# An antibody Fv against tungsten formylmethanofuran dehydrogenase, mutation by mutation

An arginine on one of the target's helices met both antibody chains at once, in a site it shared with exposed hydrophobic side chains and acidic residues. The target was bacterial tungsten formylmethanofuran dehydrogenase, possibly a single domain of it. All structures and effects on binding here were computed predictions, presumably reasonable but never measured.

Target sequence: MAEPAKKLWRIEISEKLCKGCGICVDFCPTNALKMSGTIAAISDLDACTGCQLCDLRCPDFAIQVFPR

Starting Fv: VH: EVQLLESGGGLVQPGGSLRLSCAASGFTYIIILSMWVRQAPGKGLEWVSGISYDGRTTVYADSVKGRFTISRDNSKNTLYLQMNSLRAEDTAVYYCAYEGYEIDSGEYSVIWGQGTMVTVSS VL: DIQMTQSPSTLSASVGDRVTITCRASQSIYNMLAWYQQKPGKAPKLLIYKASTLQSGVPSRFSGSGSGTEFTLTISSLQPDDFATYYCQQLLRDGTFGQGTKVEIK

Backbone model:
């Protein structure tokens, strides 16, 4: 049986806006994000489920999640 | 210390409108999400609506969609709930609550107001 | 909306008892669950976030466990101050609550 195509997500992180609070990493339930130095970065994009918890909770507008 | 104060409750007839406000004071807390939660007399907590700190994302319980509008004014540190087309079942104490992080400890916490009563009755 | 179902609705217990309250989600919420305590006439108080992280100032007799769809709040030895109503809340996009569990003294 053929499985449907996996829904894929795109995460955009603005280095200009990110202040490094780590909140998005704390709220990512699948560990798709990490801190890289003083800003957030993608650790494992394939782990992203598109839940948008990081997007919803970023106080600085620095991270957004979109369908690919 | 952040303190929340709700206002705008009162008695209103069915079909009427009220606007609730929630003023925040204090600057030791990073707000990430704000919400309204209501509790009818003798009943449990019911989440009503939430809004991201940037105001771009709003979410509503099905029971209030199309009738209630959450908003915030970050220049005034104030959260609002516009309630239209009120019904008897909207009668409740309305709490505002802020989800966020204490600046000093970095600890996640939720700060609650004391509630404002809304009574919808003929 | 994700439905959150608590059990039991009410329990009677004695001081010193181990108390267990269960919360089930209608779909996976990962570990994104909070537990609250509420006493009459008061705003809710956060006890636990992300299923198992105990808040500062909350007595160590409180603990939380679970992930996915099933979660448990445990009070290891009930104290008089613990008679209250307890709520779970999912922490995804909509913050729906369970119906509550009232803990009464036997």
């Amino acid at each position: 049986m053929a499985e449907p195509a996996k829904k894929l997500w795109r995460i955009e992180i603005s280095e200009k806006l990110c202040k490094g609070c780590g909140i998005c990493v704390d709220f990512c339930p699948t560990n798709a994000l990490k801190m890289s130095g003083t800003i957030a970065a993608i650790s494992d994009l394939d782990a992203c489920t598109g839940c948008q918890l990081c997007d919803l909770r970023c106080p600085d507008f620095a991270i957004q999640v979109f369908p690919r | 210390e952040v303190q929340l104060l709700e206002s705008g409750g009162g008695l209103v007839q069915p079909g009427g409108s009220l606007r609730l406000s929630c003023a925040a004071s204090g600057f030791t807390y990073i707000i990430i999400l704000s919400m309204w939660v209501r509790q009818a007399p003798g009943k449990g907590l019911e989440w009503v609506s939430g809004i991201s700190y940037d105001g771009r994302t709003t979410v509503y319980a099905d029971s209030v969609k199309g009738r209630f509008t959450i908003s915030r004014d970050n220049s005034k540190n104030t959260l609002y709930l516009q309630m239209n087309s009120l019904r008897a079942e909207d009668t409740a104490v309305y709490y505002c609550a802020y989800e966020g992080y204490e600046i000093d400890s970095g600890e996640y916490s939720v700060i609650w107001g004391q509630g404002t009563m809304v009574t919808v009755s003929s | 909306d994700i439905q959150m179902t608590q059990s039991p609705s009410t329990l009677s217990a004695s001081v010193g008892d181990r108390v267990t309250i269960t919360c089930r989600a209608s779909q996976s919420i990962y570990n994104m669950l909070a537990w609250y305590q509420q006493k009459p006439g008061k705003a809710p108080k956060l006890l636990i976030y992300k299923a198992s992280t105990l808040q500062s100032g909350v007595p160590s007799r409180f603990s939380g466990s679970g992930s996915g769809t099933e979660f448990t709040l445990t009070i290891s030895s009930l104290q008089p101050d613990d008679f209250a109503t307890y709520y779970c809340q999912q922490l995804l996009r909509d913050g729906t609550f369970g119906q509550g569990t009232k803990v009464e003294i036997k």

Numbering ran sequentially along each chain. At the start, target Arg57 formed a salt bridge with heavy-chain Glu99, lay against heavy-chain Ile32 and hydrogen-bonded to the backbone of light-chain Leu91. Each mutant was built on the best design so far, the baseline, and compared with it.

## Arginine in place of heavy-chain Thr57, phenylalanine in place of Tyr108

What these mutations produced was tighter predicted binding, and both entered the baseline. In CDR-H2, threonine had rested on target Leu56, whereas arginine made a salt bridge to target Asp55. In CDR-H3, the ring at 108 stayed on target Phe27 without its hydroxyl. The new charge pair was a plausible cause, though neither mutation was tried alone.

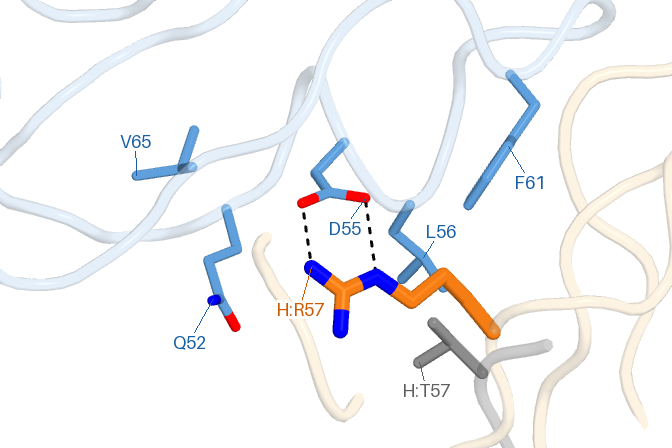
Arginine (orange) in place of heavy-chain Thr57 (gray), with target residues including Asp55, Leu56 and Phe61 in blue. The close-ups each come from a single predicted structure, whose polar contacts are dashed; the text follows the consensus of the predictions, so the two can differ.

## Tyrosine in place of light-chain Lys50

Taken on its own, this mutation appeared to strongly disfavor predicted binding. The CDR-L2 lysine had held target Asp26 through a salt bridge and a hydrogen bond to its backbone. The mutant could not be placed reliably, but a neutral ring presumably made a poor substitute for that charge.

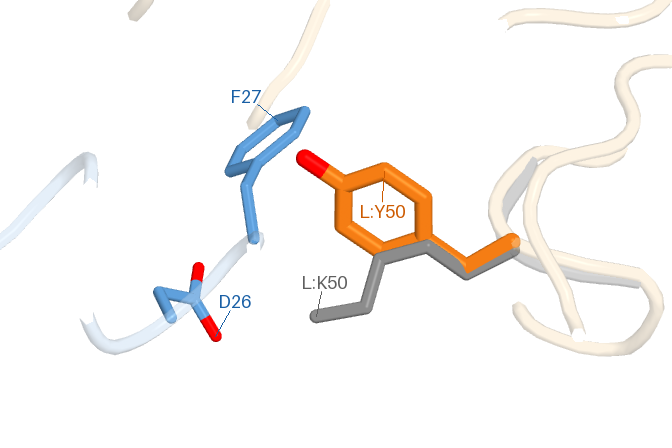
Tyrosine in place of light-chain Lys50, overlaid on the baseline pose beside target Asp26 and Phe27.

## Valine in place of heavy-chain Tyr101

Between this mutant and the baseline, the predicted advantage went heavily to the baseline. The CDR-H3 tyrosine had covered target Ile23, Asp26 and Phe27 and hydrogen-bonded to the aspartate. Valine, short and nonpolar, probably could do neither job, although its pose was uncertain.

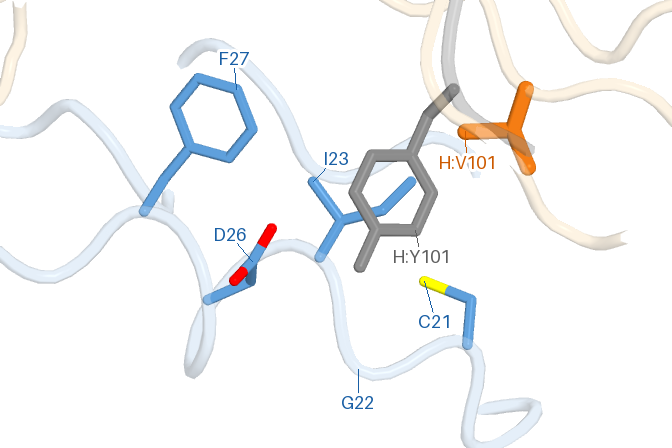
Valine in place of heavy-chain Tyr101, with target Ile23, Asp26 and Phe27.

## Phenylalanine in place of heavy-chain Tyr101

Carrying phenylalanine here, the Fv was predicted to bind far worse than the baseline, again without a dependable pose. Only the hydroxyl had gone, which suggested that the hydrogen bond to target Asp26 mattered and that a ring alone was insufficient.

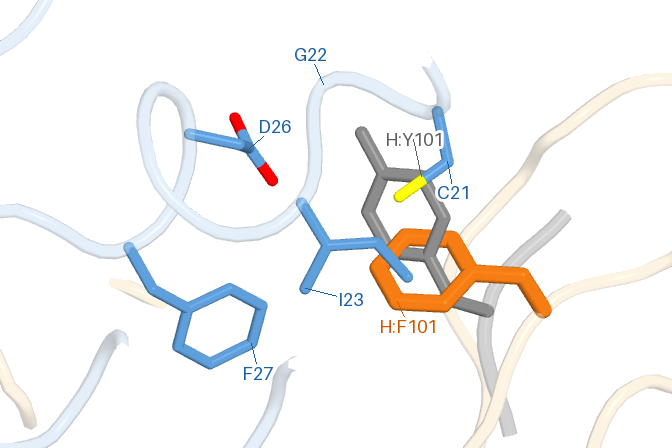
Phenylalanine in place of heavy-chain Tyr101, with target Ile23, Asp26 and Phe27.

## Tryptophan in place of heavy-chain Tyr53

This mutation left modelled binding essentially unaltered, so tyrosine stayed. Both CDR-H2 rings leaned on target Pro59. Aromatic faces suit proline, but the larger one apparently added nothing useful.

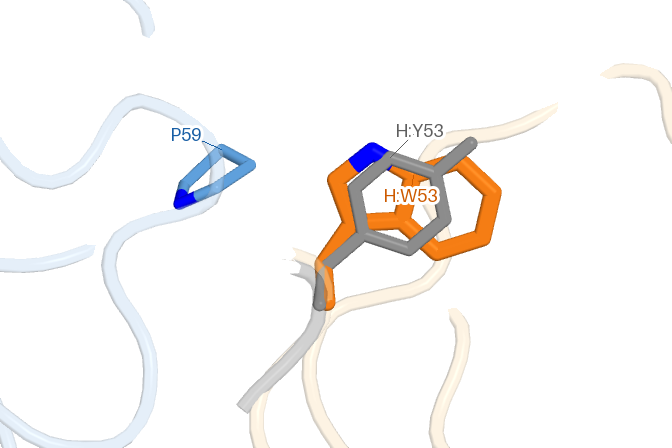
Tryptophan in place of heavy-chain Tyr53, with target Pro59.

## Asparagine in place of heavy-chain Ile31, arginine in place of Ile103

Taken together, these mutations appeared to disfavor computed binding. Position 31 in CDR-H1 only grazed target Pro59 before and after. In CDR-H3, Ile103 had packed against target Cys21, while arginine found no stable partner. That lost nonpolar contact was the likelier cause, though the two effects were not separated.

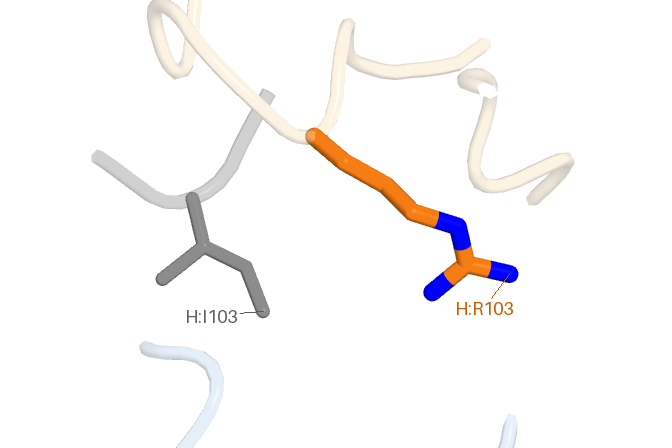
Arginine in place of heavy-chain Ile103, with the baseline overlaid on the mutant pose and no target residue near enough to draw.

## Tryptophan in place of heavy-chain Leu33, isoleucine in place of Glu99

Set against this mutant, the baseline held a large predicted advantage. Leu33 in CDR-H1 had touched target Leu56 and Arg57, and Glu99 in CDR-H3 had paired with that arginine. No trustworthy pose emerged; added bulk, the missing charge or both could have been responsible.

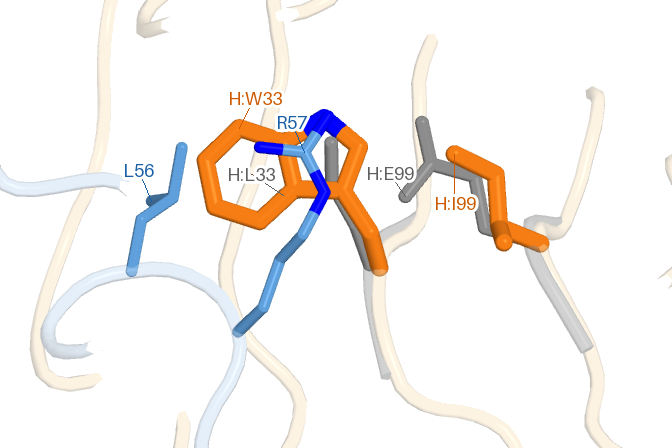
Tryptophan and isoleucine in place of heavy-chain Leu33 and Glu99, overlaid on the baseline pose beside target Leu56 and Arg57.

## Methionine in place of light-chain Leu92

With methionine here, the Fv was predicted to bind better, and this mutant became the baseline. Both CDR-L3 residues packed against target Leu53 and hydrogen-bonded through their backbone to target Arg57. Flexible methionine may have fitted more comfortably, but the unchanged contacts did not explain the gain.

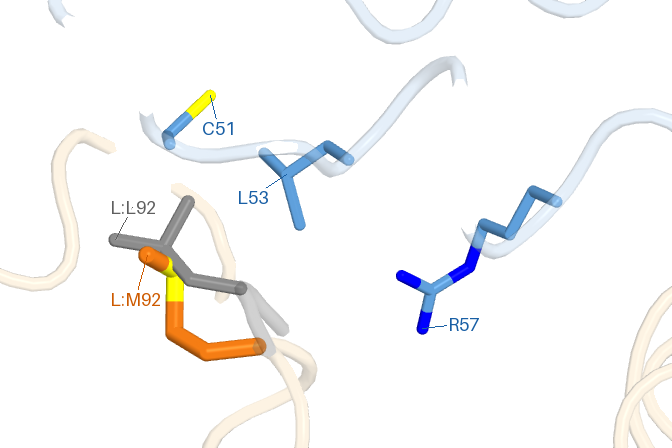
Methionine in place of light-chain Leu92, with target Cys51, Leu53 and Arg57.

## Glutamine in place of heavy-chain Ile32, tyrosine in place of light-chain Leu91

What this pair produced was much weaker predicted binding, with the complex left uncertain. Ile32 in CDR-H1 had nestled among target Ile23, Phe27 and Arg57, largely greasy surroundings for a polar amide. Leu91 in CDR-L3 had bonded to target Arg57 through its backbone, which a bulky ring might have displaced. Either mutation could have done the damage.

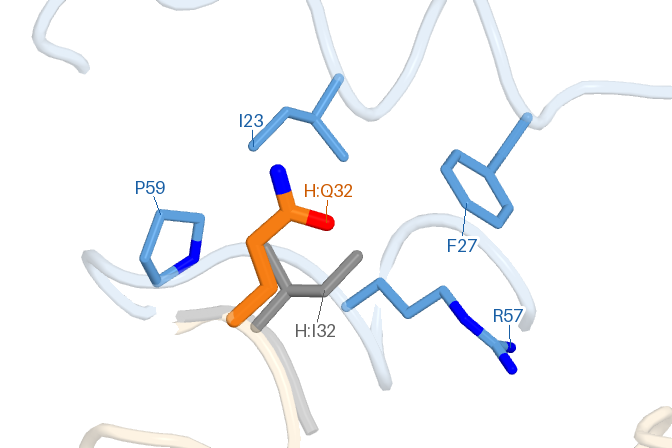
Glutamine in place of heavy-chain Ile32, overlaid on the baseline pose beside target Ile23, Phe27, Arg57 and Pro59.

## Phenylalanine in place of light-chain Leu91, glutamate in place of Met92

As a pair, these mutations appeared to weigh heavily against modelled binding. Phe91 reached target Phe27, but both CDR-L3 backbone hydrogen bonds to target Arg57 vanished. Glu92 merely brushed target Thr49, Cys51 and Leu53, the leucine on which methionine had rested. Among other shifts, light-chain Tyr30 lost its bond to target Thr49. Extra bulk, or a charge facing leucine, may have unseated the loop.

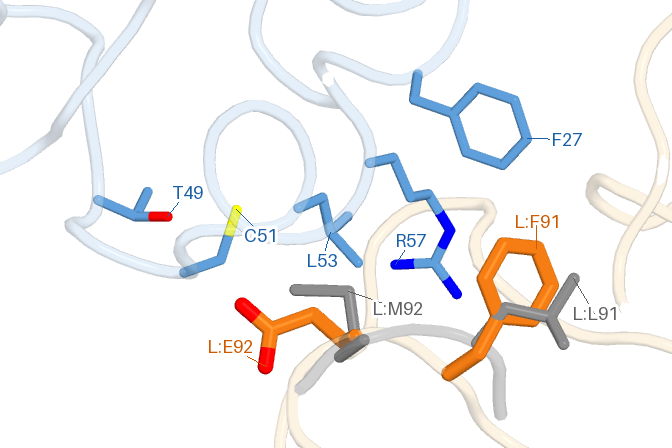
Phenylalanine and glutamate in place of light-chain Leu91 and Met92, with the baseline overlaid on the mutant pose near target Phe27, Leu53 and Arg57.

## Leucine in place of heavy-chain Arg56, tyrosine in place of Glu99

The computed comparison favored the baseline by a wide margin. Arg56 in CDR-H2 had lain against target Phe61, and Glu99 had offered target Arg57 a charge that tyrosine lacked. The mutant had no convincing pose, leaving the lost salt bridge a suspected but unproven cause.

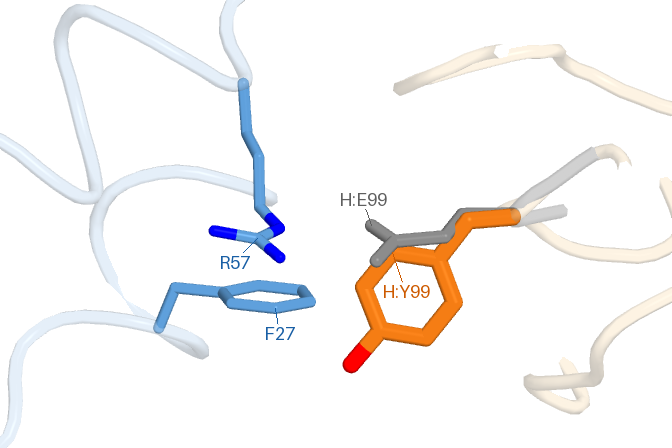
Tyrosine in place of heavy-chain Glu99, overlaid on the baseline pose beside target Phe27 and Arg57.

## Phenylalanine in place of heavy-chain Tyr53

Carrying this mutation, the Fv was expected to bind much like the baseline, which was retained. The ring still sat on target Pro59, so this hydroxyl, unlike that of heavy-chain Tyr101, seemed dispensable.

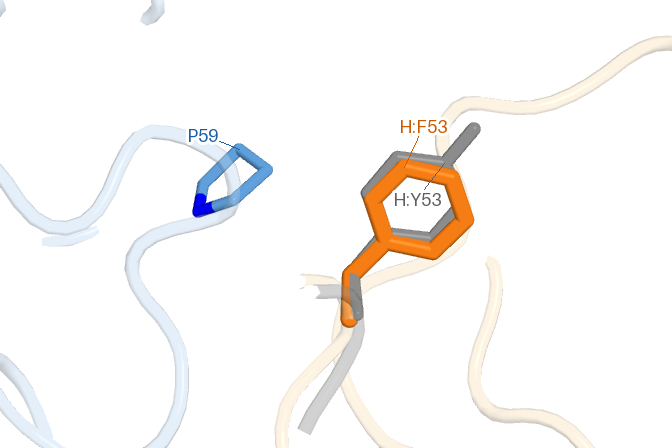
Phenylalanine in place of heavy-chain Tyr53, with target Pro59.

## Serine in place of heavy-chain Asp54

Serine produced tighter predicted binding and joined the baseline. The CDR-H2 aspartate had pressed on target Phe61, whereas serine only skimmed it and target Pro59. Heavy-chain Arg57 gained a hydrogen bond to target Gln64, while heavy-chain Leu33 lost contact with target Arg57. Removing a carboxylate from a hydrophobic surface probably spared the cost of stripping away its water.

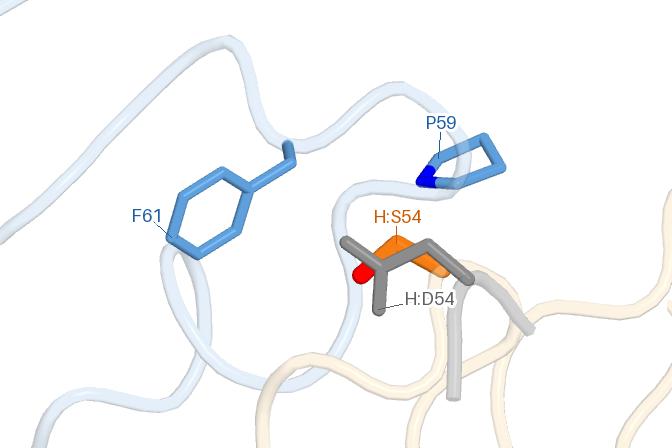
Serine in place of heavy-chain Asp54, with target Pro59 and Phe61.

## Leucine in place of heavy-chain Ile30, arginine in place of Glu99

Taken jointly, these mutations appeared to sharply disfavor predicted binding, and no reliable pose was found. Ile30 in CDR-H1 had contacted target Ile23 and Pro59, and leucine preserved its hydrophobicity. Arginine at 99 reversed the charge facing target Arg57, making repulsion the more natural inference, though it was not isolated.

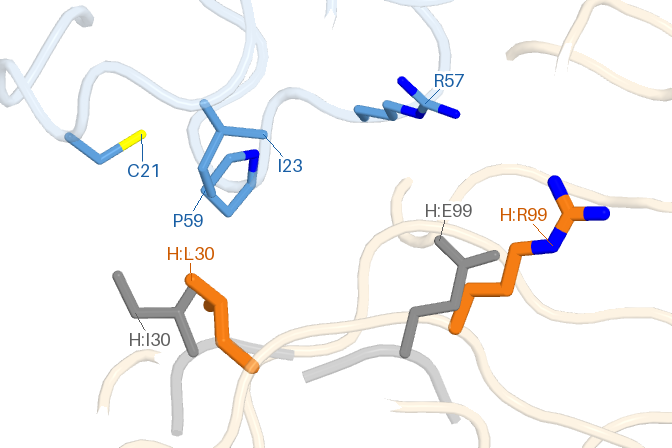
Leucine and arginine in place of heavy-chain Ile30 and Glu99, with target Ile23, Arg57 and Pro59.

## Leucine in place of heavy-chain Ser52

In leucine versus the baseline, a large predicted advantage lay with the baseline. The CDR-H2 serine had scarcely reached target Leu56. Leucine packed there, but heavy-chain Ile32, Leu33 and Tyr53 lost their contacts with target Phe27, Leu56 and Pro59, respectively. The bigger side chain seemed to act as a wedge.

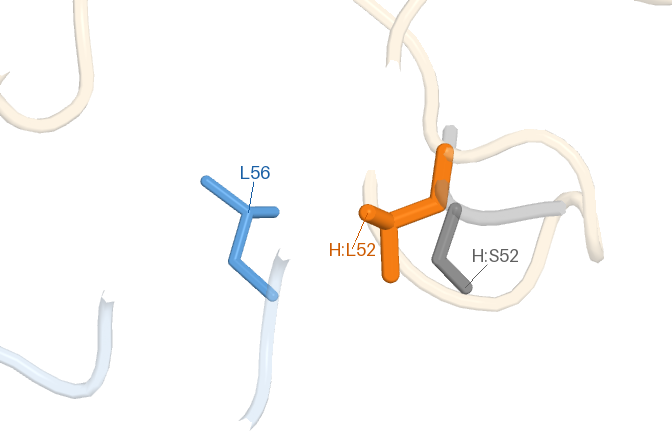
Leucine in place of heavy-chain Ser52, with target Leu56.

## Glutamate in place of light-chain Tyr30

Bearing glutamate here, the Fv was predicted to bind worse than the baseline. This CDR-L1 position kept its contact with target Pro29 but lost the hydrogen bond to target Thr49, perhaps because glutamate lacked tyrosine's reach.

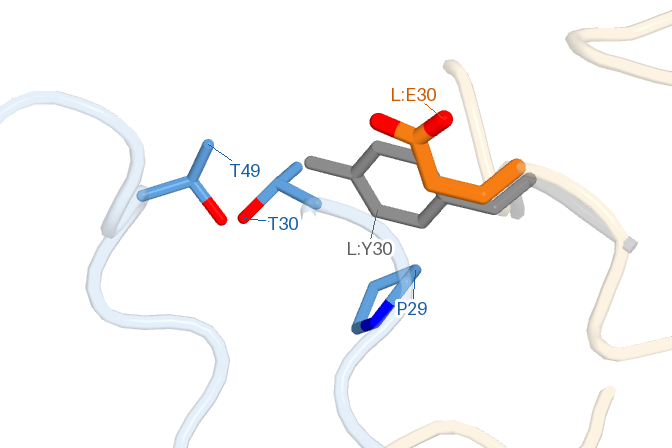
Glutamate in place of light-chain Tyr30, with target Pro29, Thr30 and Thr49.

## Tryptophan in place of light-chain Met32, phenylalanine in place of Arg93

What these mutations gave was far weaker computed binding. Tryptophan in CDR-L1 kept methionine's contacts with target Phe27 and Leu53 and added a hydrogen bond to the Phe27 backbone. In CDR-L3, phenylalanine traded arginine's hydrogen bond to target Gln52 for glancing contacts with target Cys51 and Leu56. Bonds from heavy-chain Arg57 to target Gln64 and from light-chain Lys50 to the target Asp26 backbone also disappeared. The polar losses presumably outweighed the gains, whichever mutation drove them.

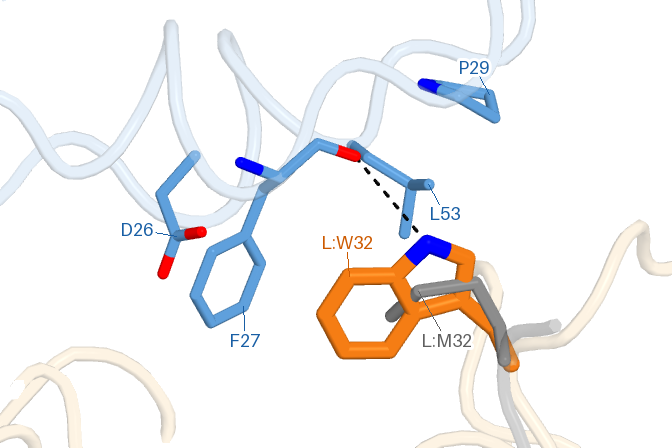
Tryptophan in place of light-chain Met32, with target Asp26, Phe27, Pro29 and Leu53.

## The final design and what the target favored

The best design carried arginine in place of Thr57, serine in place of Asp54 and phenylalanine in place of Tyr108 on the heavy chain, plus methionine in place of light-chain Leu92. It was predicted to bind far better than the starting Fv, through a confidently modelled interface.

Final Fv: VH: EVQLLESGGGLVQPGGSLRLSCAASGFTYIIILSMWVRQAPGKGLEWVSGISYSGRRTVYADSVKGRFTISRDNSKNTLYLQMNSLRAEDTAVYYCAYEGYEIDSGEFSVIWGQGTMVTVSS VL: DIQMTQSPSTLSASVGDRVTITCRASQSIYNMLAWYQQKPGKAPKLLIYKASTLQSGVPSRFSGSGSGTEFTLTISSLQPDDFATYYCQQLMRDGTFGQGTKVEIK

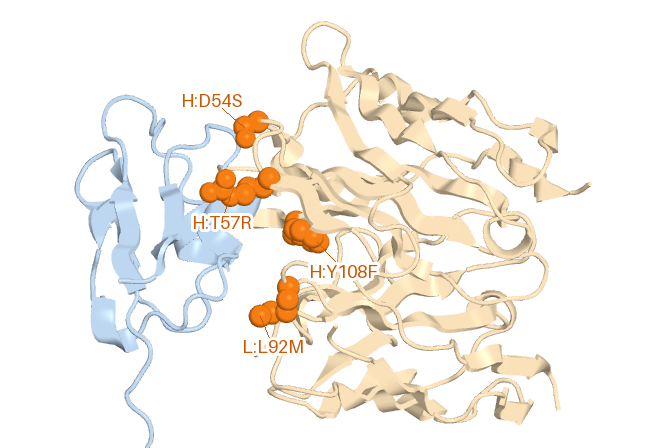
The final complex, with the target pale blue, the Fv pale orange and side chains that differ from the start as orange spheres.

The predictions favored a partner for each charge at the site. Target Arg57 took heavy-chain Glu99 and the light-chain backbone at 91 and 92; every mutant lacking that glutamate fared far worse, though each carried a second mutation. Target Asp26 called for both light-chain Lys50 and the hydroxyl of heavy-chain Tyr101, while target Asp55 paired with heavy-chain Arg57. Light-chain Tyr30 and Arg93 added hydrogen bonds to target Thr49 and Gln52.

Around these, the favored designs covered target Ile23, Phe27, Leu53 and Leu56 with nonpolar side chains, notably heavy-chain Ile32, Leu33 and Phe108 and light-chain Met32 and Met92. Heavy-chain position 53 accepted every aromatic tried, whereas 52 and 54 did best with small, neutral serine. The predictions argued against breaking charge pairs, setting charges against hydrophobic surface, and adding bulk that won a local contact at its neighbors' expense.